The binder covers a surface of bacterial RNase H made of helices, loops and a stretch of strand, where hydrophobic side chains lie among polar and charged ones. It is a helical minibinder of 75 residues.

Target sequence: MKAKIYCDGASRGNPGDAGIGCVIIFDNKKVEISEYIGKTTNNVAEYTALIKGLEEALRQKAQEIEIFSDSELLVHQINGIYKVRNKNLVPLYEKAKKLLSNFKKYQIFHIYRENNFIADKLAKEASWKSKK

Starting binder sequence: EELEDLSIEELERRYPVFTRQQLEAVKRLLRFLRSASEEEKRAYFRERFPDDDDEEGFEEFLTDVDELRRGLRFQ

Predicted starting complex, target first:
Amino acid sequence: MKAKIYCDGASRGNPGDAGIGCVIIFDNKKVEISEYIGKTTNNVAEYTALIKGLEEALRQKAQEIEIFSDSELLVHQINGIYKVRNKNLVPLYEKAKKLLSNFKKYQIFHIYRENNFIADKLAKEASWKSKK
Amino acid sequence: EELEDLSIEELERRYPVFTRQQLEAVKRLLRFLRSASEEEKRAYFRERFPDDDDEEGFEEFLTDVDELRRGLRFQ
Repeated sequence: MKAKIYCDGASRGNPGDAGIGCVIIFDNKKVEISEYIGKTTNNVAEYTALIKGLEEALRQKAQEIEIFSDSELLVHQINGIYKVRNKNLVPLYEKAKKLLSNFKKYQIFHIYRENNFIADKLAKEASWKSKK
Repeated sequence: EELEDLSIEELERRYPVFTRQQLEAVKRLLRFLRSASEEEKRAYFRERFPDDDDEEGFEEFLTDVDELRRGLRFQ
């Protein structure tokens, strides 16, 4: 089974109240994730959105995935163009790479924010929801 | 032999897991950083790594660029 994952993180400030948005598209259904994740940086939110999308794709038994992110930093780090050195990102990067290793095939693409509209909206809406 | 000096066709042959668009982006990055002033390199780094914008981060970035010139390291 093949899936497409659109992910985005949004924070109100850097750091600030943050949310994630994911749209996971399968042949016969779509899953949307919108979740407040606390106060953090935008890049931590971007990685968290990727991780949540990967976890959902694995739960649904996807074997091949295409990932779309508007974070140039994240895409280049996952593809090995940028090294990951930031202490807050290293553990998230390692978790993402471990999750990715469970798929038969994956590709990750940078897309512009206007082409990631639904994930962006879900993330921004979630950033307004306080943690209880 | 540095990656930015290789033809796109040679890069595609060496790195088939990467798309042509990704390889072109690497070439543009390395060519820019080869000719950029220190101030231009700092501006590039700050824009893309705002959470690591200090002297240590910048020096590590320069080291990483030198390594990248010699080959793509993640498959």

All structures and binding outcomes here come from computational prediction, with none measured. Each design mutates the current lead, meaning the best binder so far, and is compared with it.

## Design 1: R48L

Problem: R48, in the binder's third helix, forms a salt bridge with target E72. What happens when R48L removes the charge?

Solution: Predicted affinity is higher, and this becomes the current lead. L48 rests against target E72, L73 and Y82. Binder L29 and F61 also gain contact with that tyrosine, and binder Y44 gains a hydrogen bond to target E72. The broader packing probably outweighs the lost salt bridge.

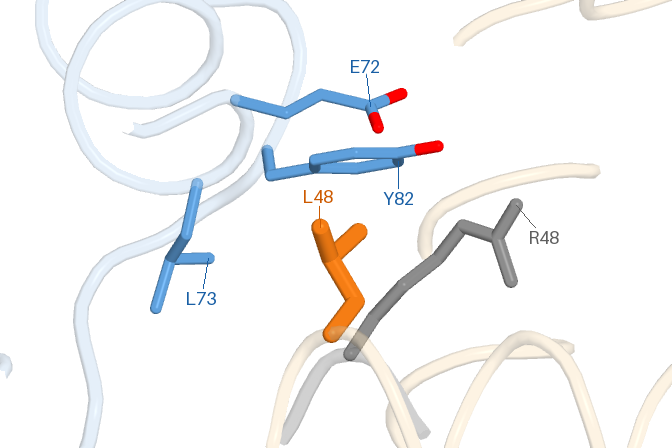
R48L beside target E72, L73 and Y82, with the old side chain gray, the new one orange and target residues blue. The close-ups each come from a single predicted structure, whose polar contacts are dashed; only those that persist from model to model count as bonds in the text.

## Design 2: V26L

Problem: V26, in the binder's second helix, lies against target I81. How does the longer side chain of V26L fare?

Solution: The mutation is computed to be strongly favorable and is carried forward. L26 has the same partner, while binder L29 eases away from target Y82. Leucine may fill the space better, though the contacts alone do not explain so large a gain.

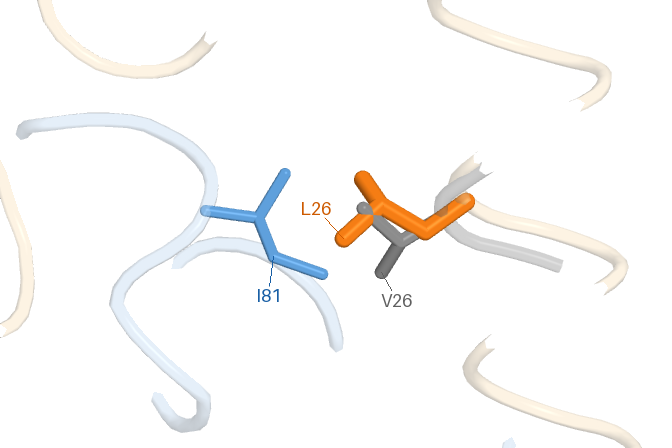
V26L beside target I81.

## Design 3: L29I

Problem: Also in helix 2, binder L29 only grazes target H76 and Y82. What does moving its branch point with L29I do?

Solution: Predicted affinity is lower. I29 settles against target H76, but binder Q22 trades its contacts with target I108 and F109 for a hydrogen bond to target N79. Branching near the backbone may alter how the helix sits.

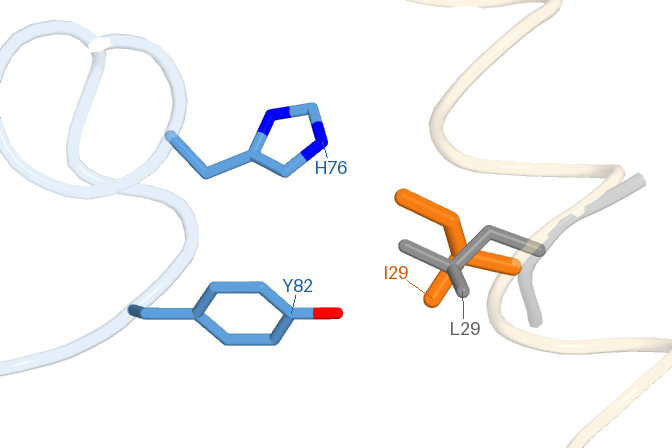
L29I with target H76 and Y82.

## Design 4: T19P

Problem: T19, in a binder loop, brushes target Q107 and F109. What follows from T19P?

Solution: The change is computed to be highly unfavorable. P19 keeps only faint contact with target Q107, and binder Q22 loses both its hydrogen bond to the backbone of target I108 and its packing against target F109. Proline's rigidity probably distorts the approach to helix 2.

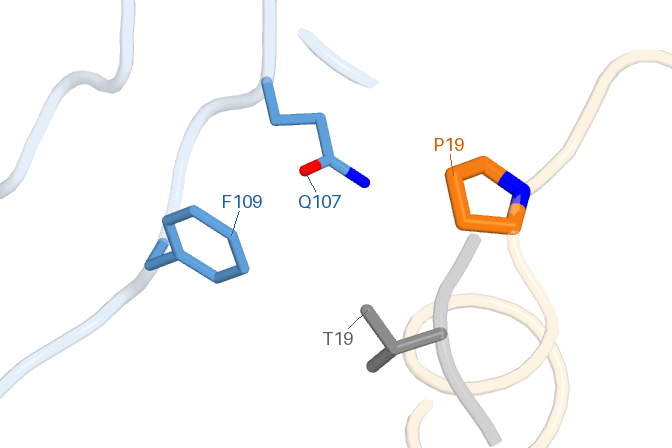
T19P with target Q107 and F109.

## Design 5: F18Y

Problem: In the same loop, binder F18 leans on target N79. How does adding a hydroxyl through F18Y affect the design?

Solution: Predicted affinity is much lower. Y18 keeps the packing and adds a hydrogen bond to the backbone of target N79, so the contacts do not explain the loss.

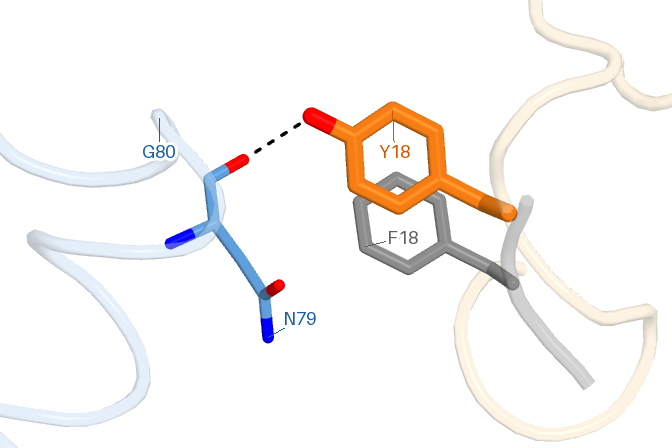
F18Y near target N79 and G80.

## Design 6: F18Q

Problem: F18Q replaces the ring lying against target N79 with a flexible amide. What is the effect?

Solution: This mutation is computed to be unfavorable. Q18 hardly reaches target N79, although binder F74 gains contact with target I81. A flat ring may cover the asparagine better.

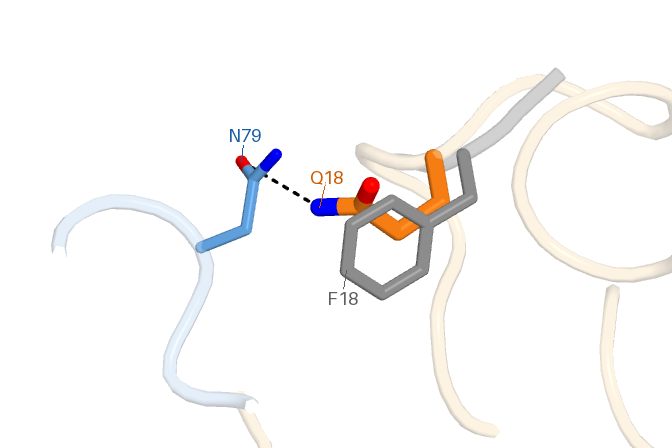
F18Q near target N79.

## Design 7: L68I

Problem: L68, in the binder's fourth helix, has marginal contact with target I81. How does L68I compare?

Solution: Predicted affinity is lower. I68 now packs against target I81, and binder L29 and Y44 add contacts too. However, binder D64 exchanges its salt bridge with target K83 for a hydrogen bond to that residue's backbone, which may cost more than the packing returns.

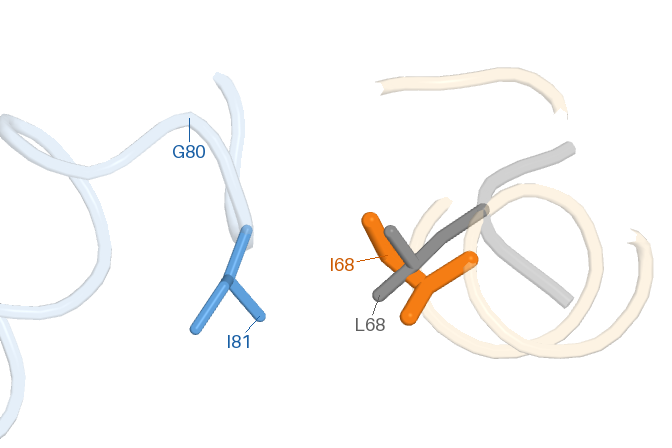
L68I beside target G80 and I81.

## Design 8: D51Y

Problem: Binder loop residue D51 hydrogen-bonds to target N14 and N43 and touches target T41. What does D51Y do here?

Solution: It is computed to be strongly unfavorable. The model cannot place the binder reliably, so the new contacts are unknown. A bulky ring probably cannot substitute for a small carboxylate in this polar site.

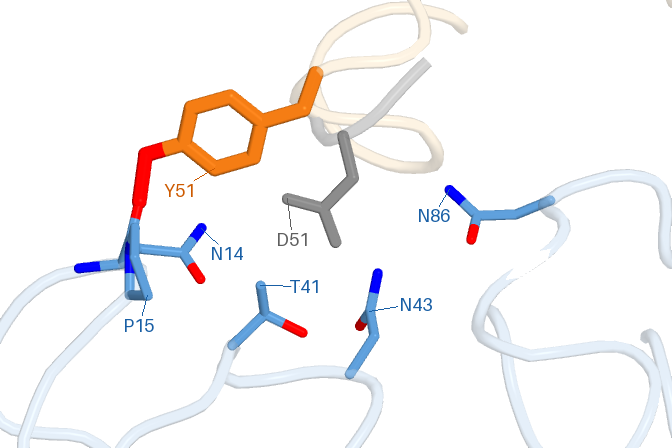
D51Y among target N14, P15, T41, N43 and N86.

## Design 9: L48R

Problem: Binder L48 contacts target E72, L73 and Y82. With binder L26 now present, how does the reversal L48R fare?

Solution: Predicted affinity is lower. The salt bridge to target E72 returns, but R48 does not pack against the other two residues. Binder Y44, F61 and D64 each lose an interaction as well, again suggesting that leucine helps the surrounding interface fit.

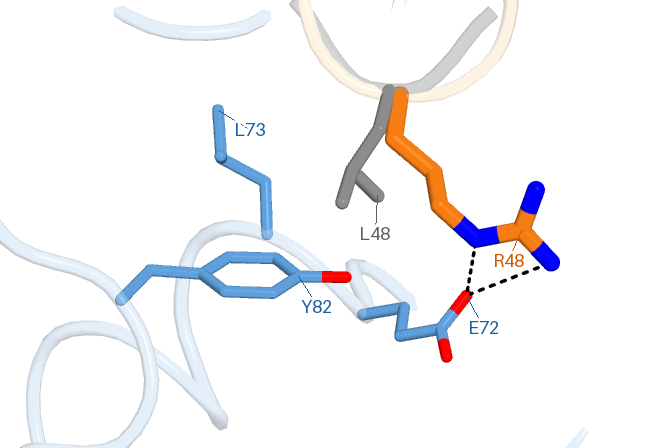
L48R with target E72, L73 and Y82.

## Design 10: F18I

Problem: F18I swaps the ring against target N79 for a branched hydrophobic side chain. What results?

Solution: The swap is computed to be very unfavorable. I18 only skims target N79, and binder Q22 loses its packing with target F109, though binder L29 gains contact with target Y82. All three replacements together suggest that both phenylalanine's shape and its nonpolar tip matter.

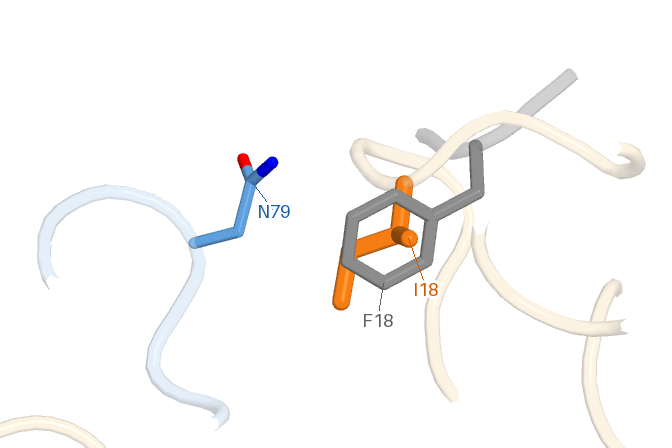
F18I beside target N79.

## Design 11: V17T

Problem: Binder loop residue V17 lies at the fringe of target Q107. What comes of the similarly shaped but more polar V17T?

Solution: Predicted affinity is essentially unchanged, and the current lead keeps valine. T17 remains just as peripheral, which probably explains the tolerance. Elsewhere, binder F74 picks up contact with target I81.

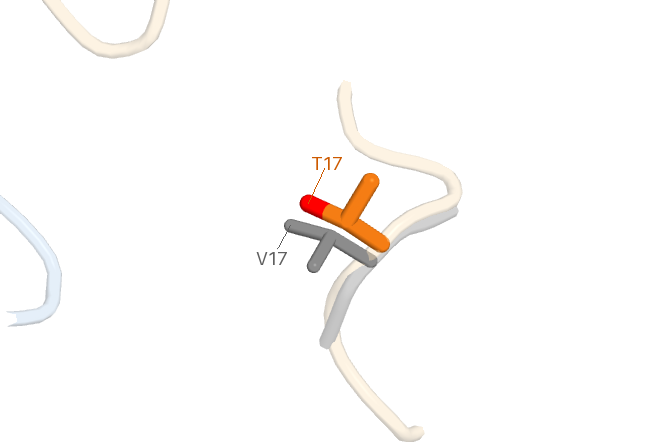
V17T, with no target residue close enough to be drawn.

## Design 12: Y44V

Problem: In helix 3, binder Y44 hydrogen-bonds to target E72 and Y82 and packs against the latter. How does the design respond to Y44V?

Solution: Predicted affinity is far lower, and no dependable binding arrangement emerges. Valine has neither the reach nor the hydroxyl of tyrosine, so the mutation likely removes an anchor.

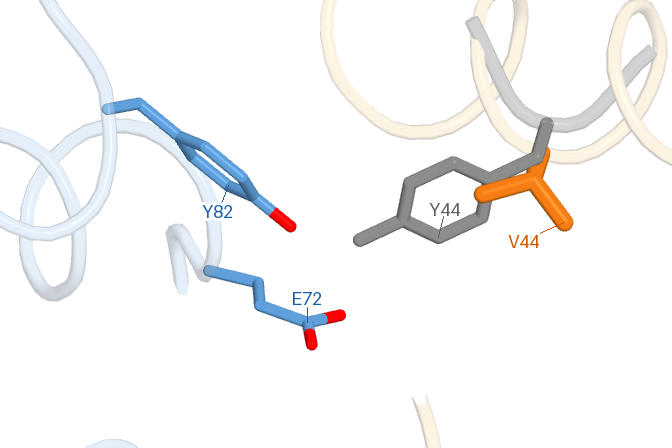
Y44V with target E72 and Y82.

## Design 13: L29Q

Problem: Binder L29 sits just within reach of target H76 and Y82. What if L29Q makes it polar?

Solution: The mutation is computed to be highly unfavorable. Q29 hydrogen-bonds to target Y82, but binder Y44 loses its hydrogen bonds to target E72 and Y82, and binder L26 leaves target I81. Like isoleucine, glutamine seems to gain a local contact at its neighbors' expense.

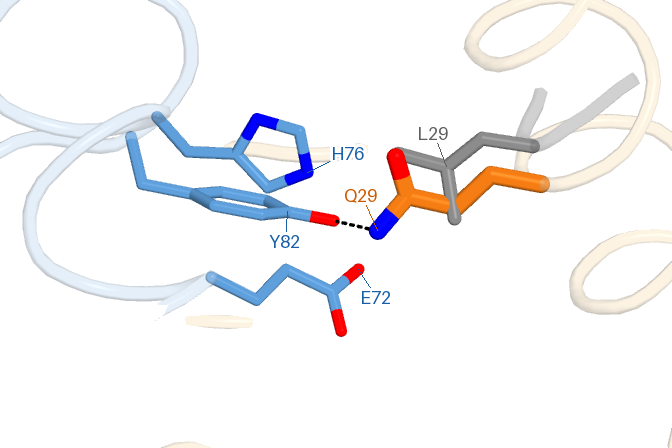
L29Q near target E72, H76 and Y82.

## Design 14: E60A and F74P

Problem: Binder E60, in helix 4, packs against target R85 and forms a salt bridge with it, while binder loop residue F74 rests on target G80. What do E60A and F74P do together?

Solution: Predicted affinity is higher, and both mutations enter the current lead. A60 still touches target R85, without the salt bridge, and P74 makes no consistent target contact. These contacts do not account for the gain, and neither mutation can be credited alone.

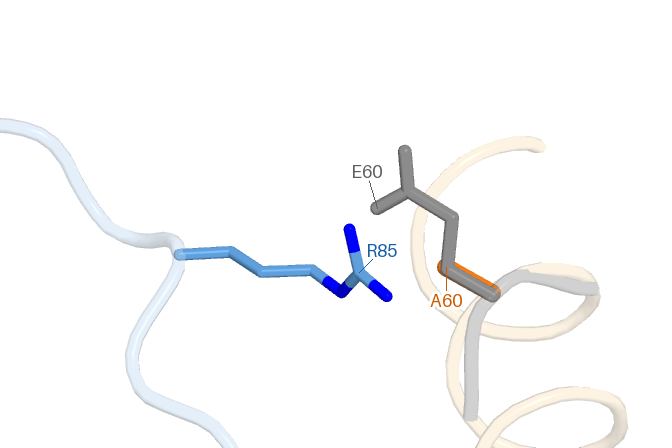
E60A beside target R85.

## Design 15: L29I

Problem: Binder L29 still makes only light contact with target H76 and Y82. How does L29I fare in this new background?

Solution: Predicted affinity is much lower. I29 again meets target H76, while binder Q22 loses its packing with target F109, and binder L26 and L68 both lose target I81. Leucine probably matters here by letting other residues sit well.

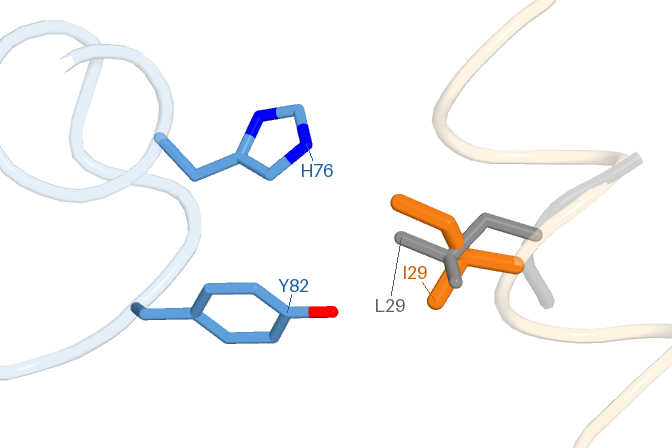
L29I beside target H76 and Y82.

## Design 16: E67R

Problem: In helix 4, binder E67 forms a salt bridge with target K83. What does the charge reversal E67R bring?

Solution: It is computed to be unfavorable. R67 puts a positive charge near target K83 and R85, and binder D64 stops packing against that lysine. Repulsion in place of attraction is the likely cause.

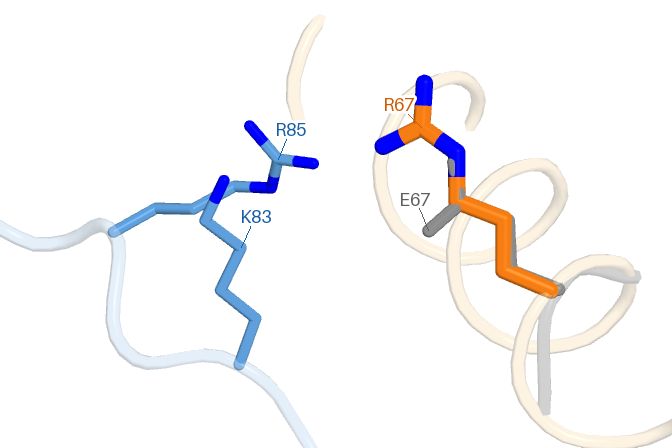
E67R near target K83 and R85.

## Design 17: P50L

Problem: Binder P50, in the loop after helix 3, lightly touches target N14 and N43. What is the effect of P50L?

Solution: Predicted affinity is far lower. L50 only grazes target N14, and the binder shifts position. Binder F18 loses target N79, and binder Q22 leaves target I108 and F109, although binder Q21, Q22 and L29 find new contacts. Proline may hold the loop in a shape that orients the whole binder.

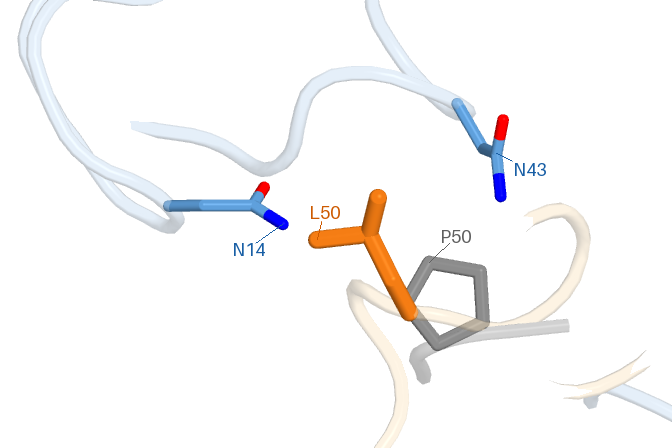
P50L with target N14 and N43.

## What the predictions favor

The best design carries V26L, R48L, E60A and F74P. Its predicted affinity is much higher than that of the starting binder, and its interface is modelled with confidence.

Final binder sequence: EELEDLSIEELERRYPVFTRQQLEALKRLLRFLRSASEEEKRAYFRELFPDDDDEEGFEAFLTDVDELRRGLRPQ

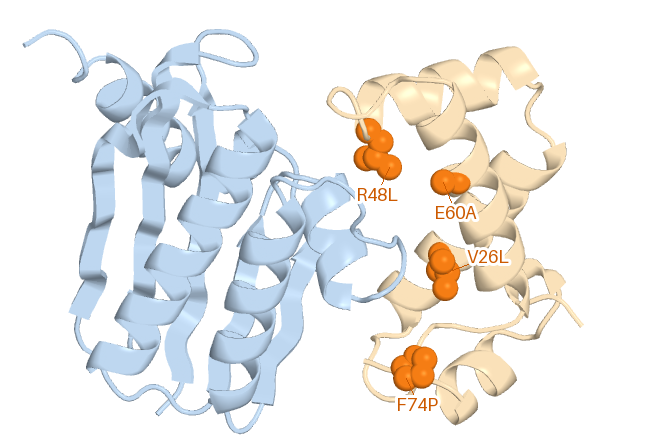
The final complex, with the target pale blue, the binder pale orange and side chains that differ from the start as orange spheres.

Around target L73, I81 and Y82, the predictions favor hydrophobic packing, with leucines at binder positions 26, 48 and 68. Binder F49 and F61 also pack there, though neither is tested by mutation. The favored polar anchors are binder Y44, bonded to target E72 and Y82, and binder D51, bonded to target N14 and N43. Acidic binder D64 and E67 complement the basic patch of target K83 and R85, while the acid at binder position 60 appears dispensable, at least alongside F74P.

At the edge of the site, the predictions favor binder F18 against target N79 and binder Q22 along target I108 and F109. They also favor keeping binder T19, L29 and P50, despite their light contacts. They disfavor a positive charge facing the basic patch, a bulky ring at binder position 51, a short side chain at binder position 44, and mutations that gain one contact while disturbing those around it.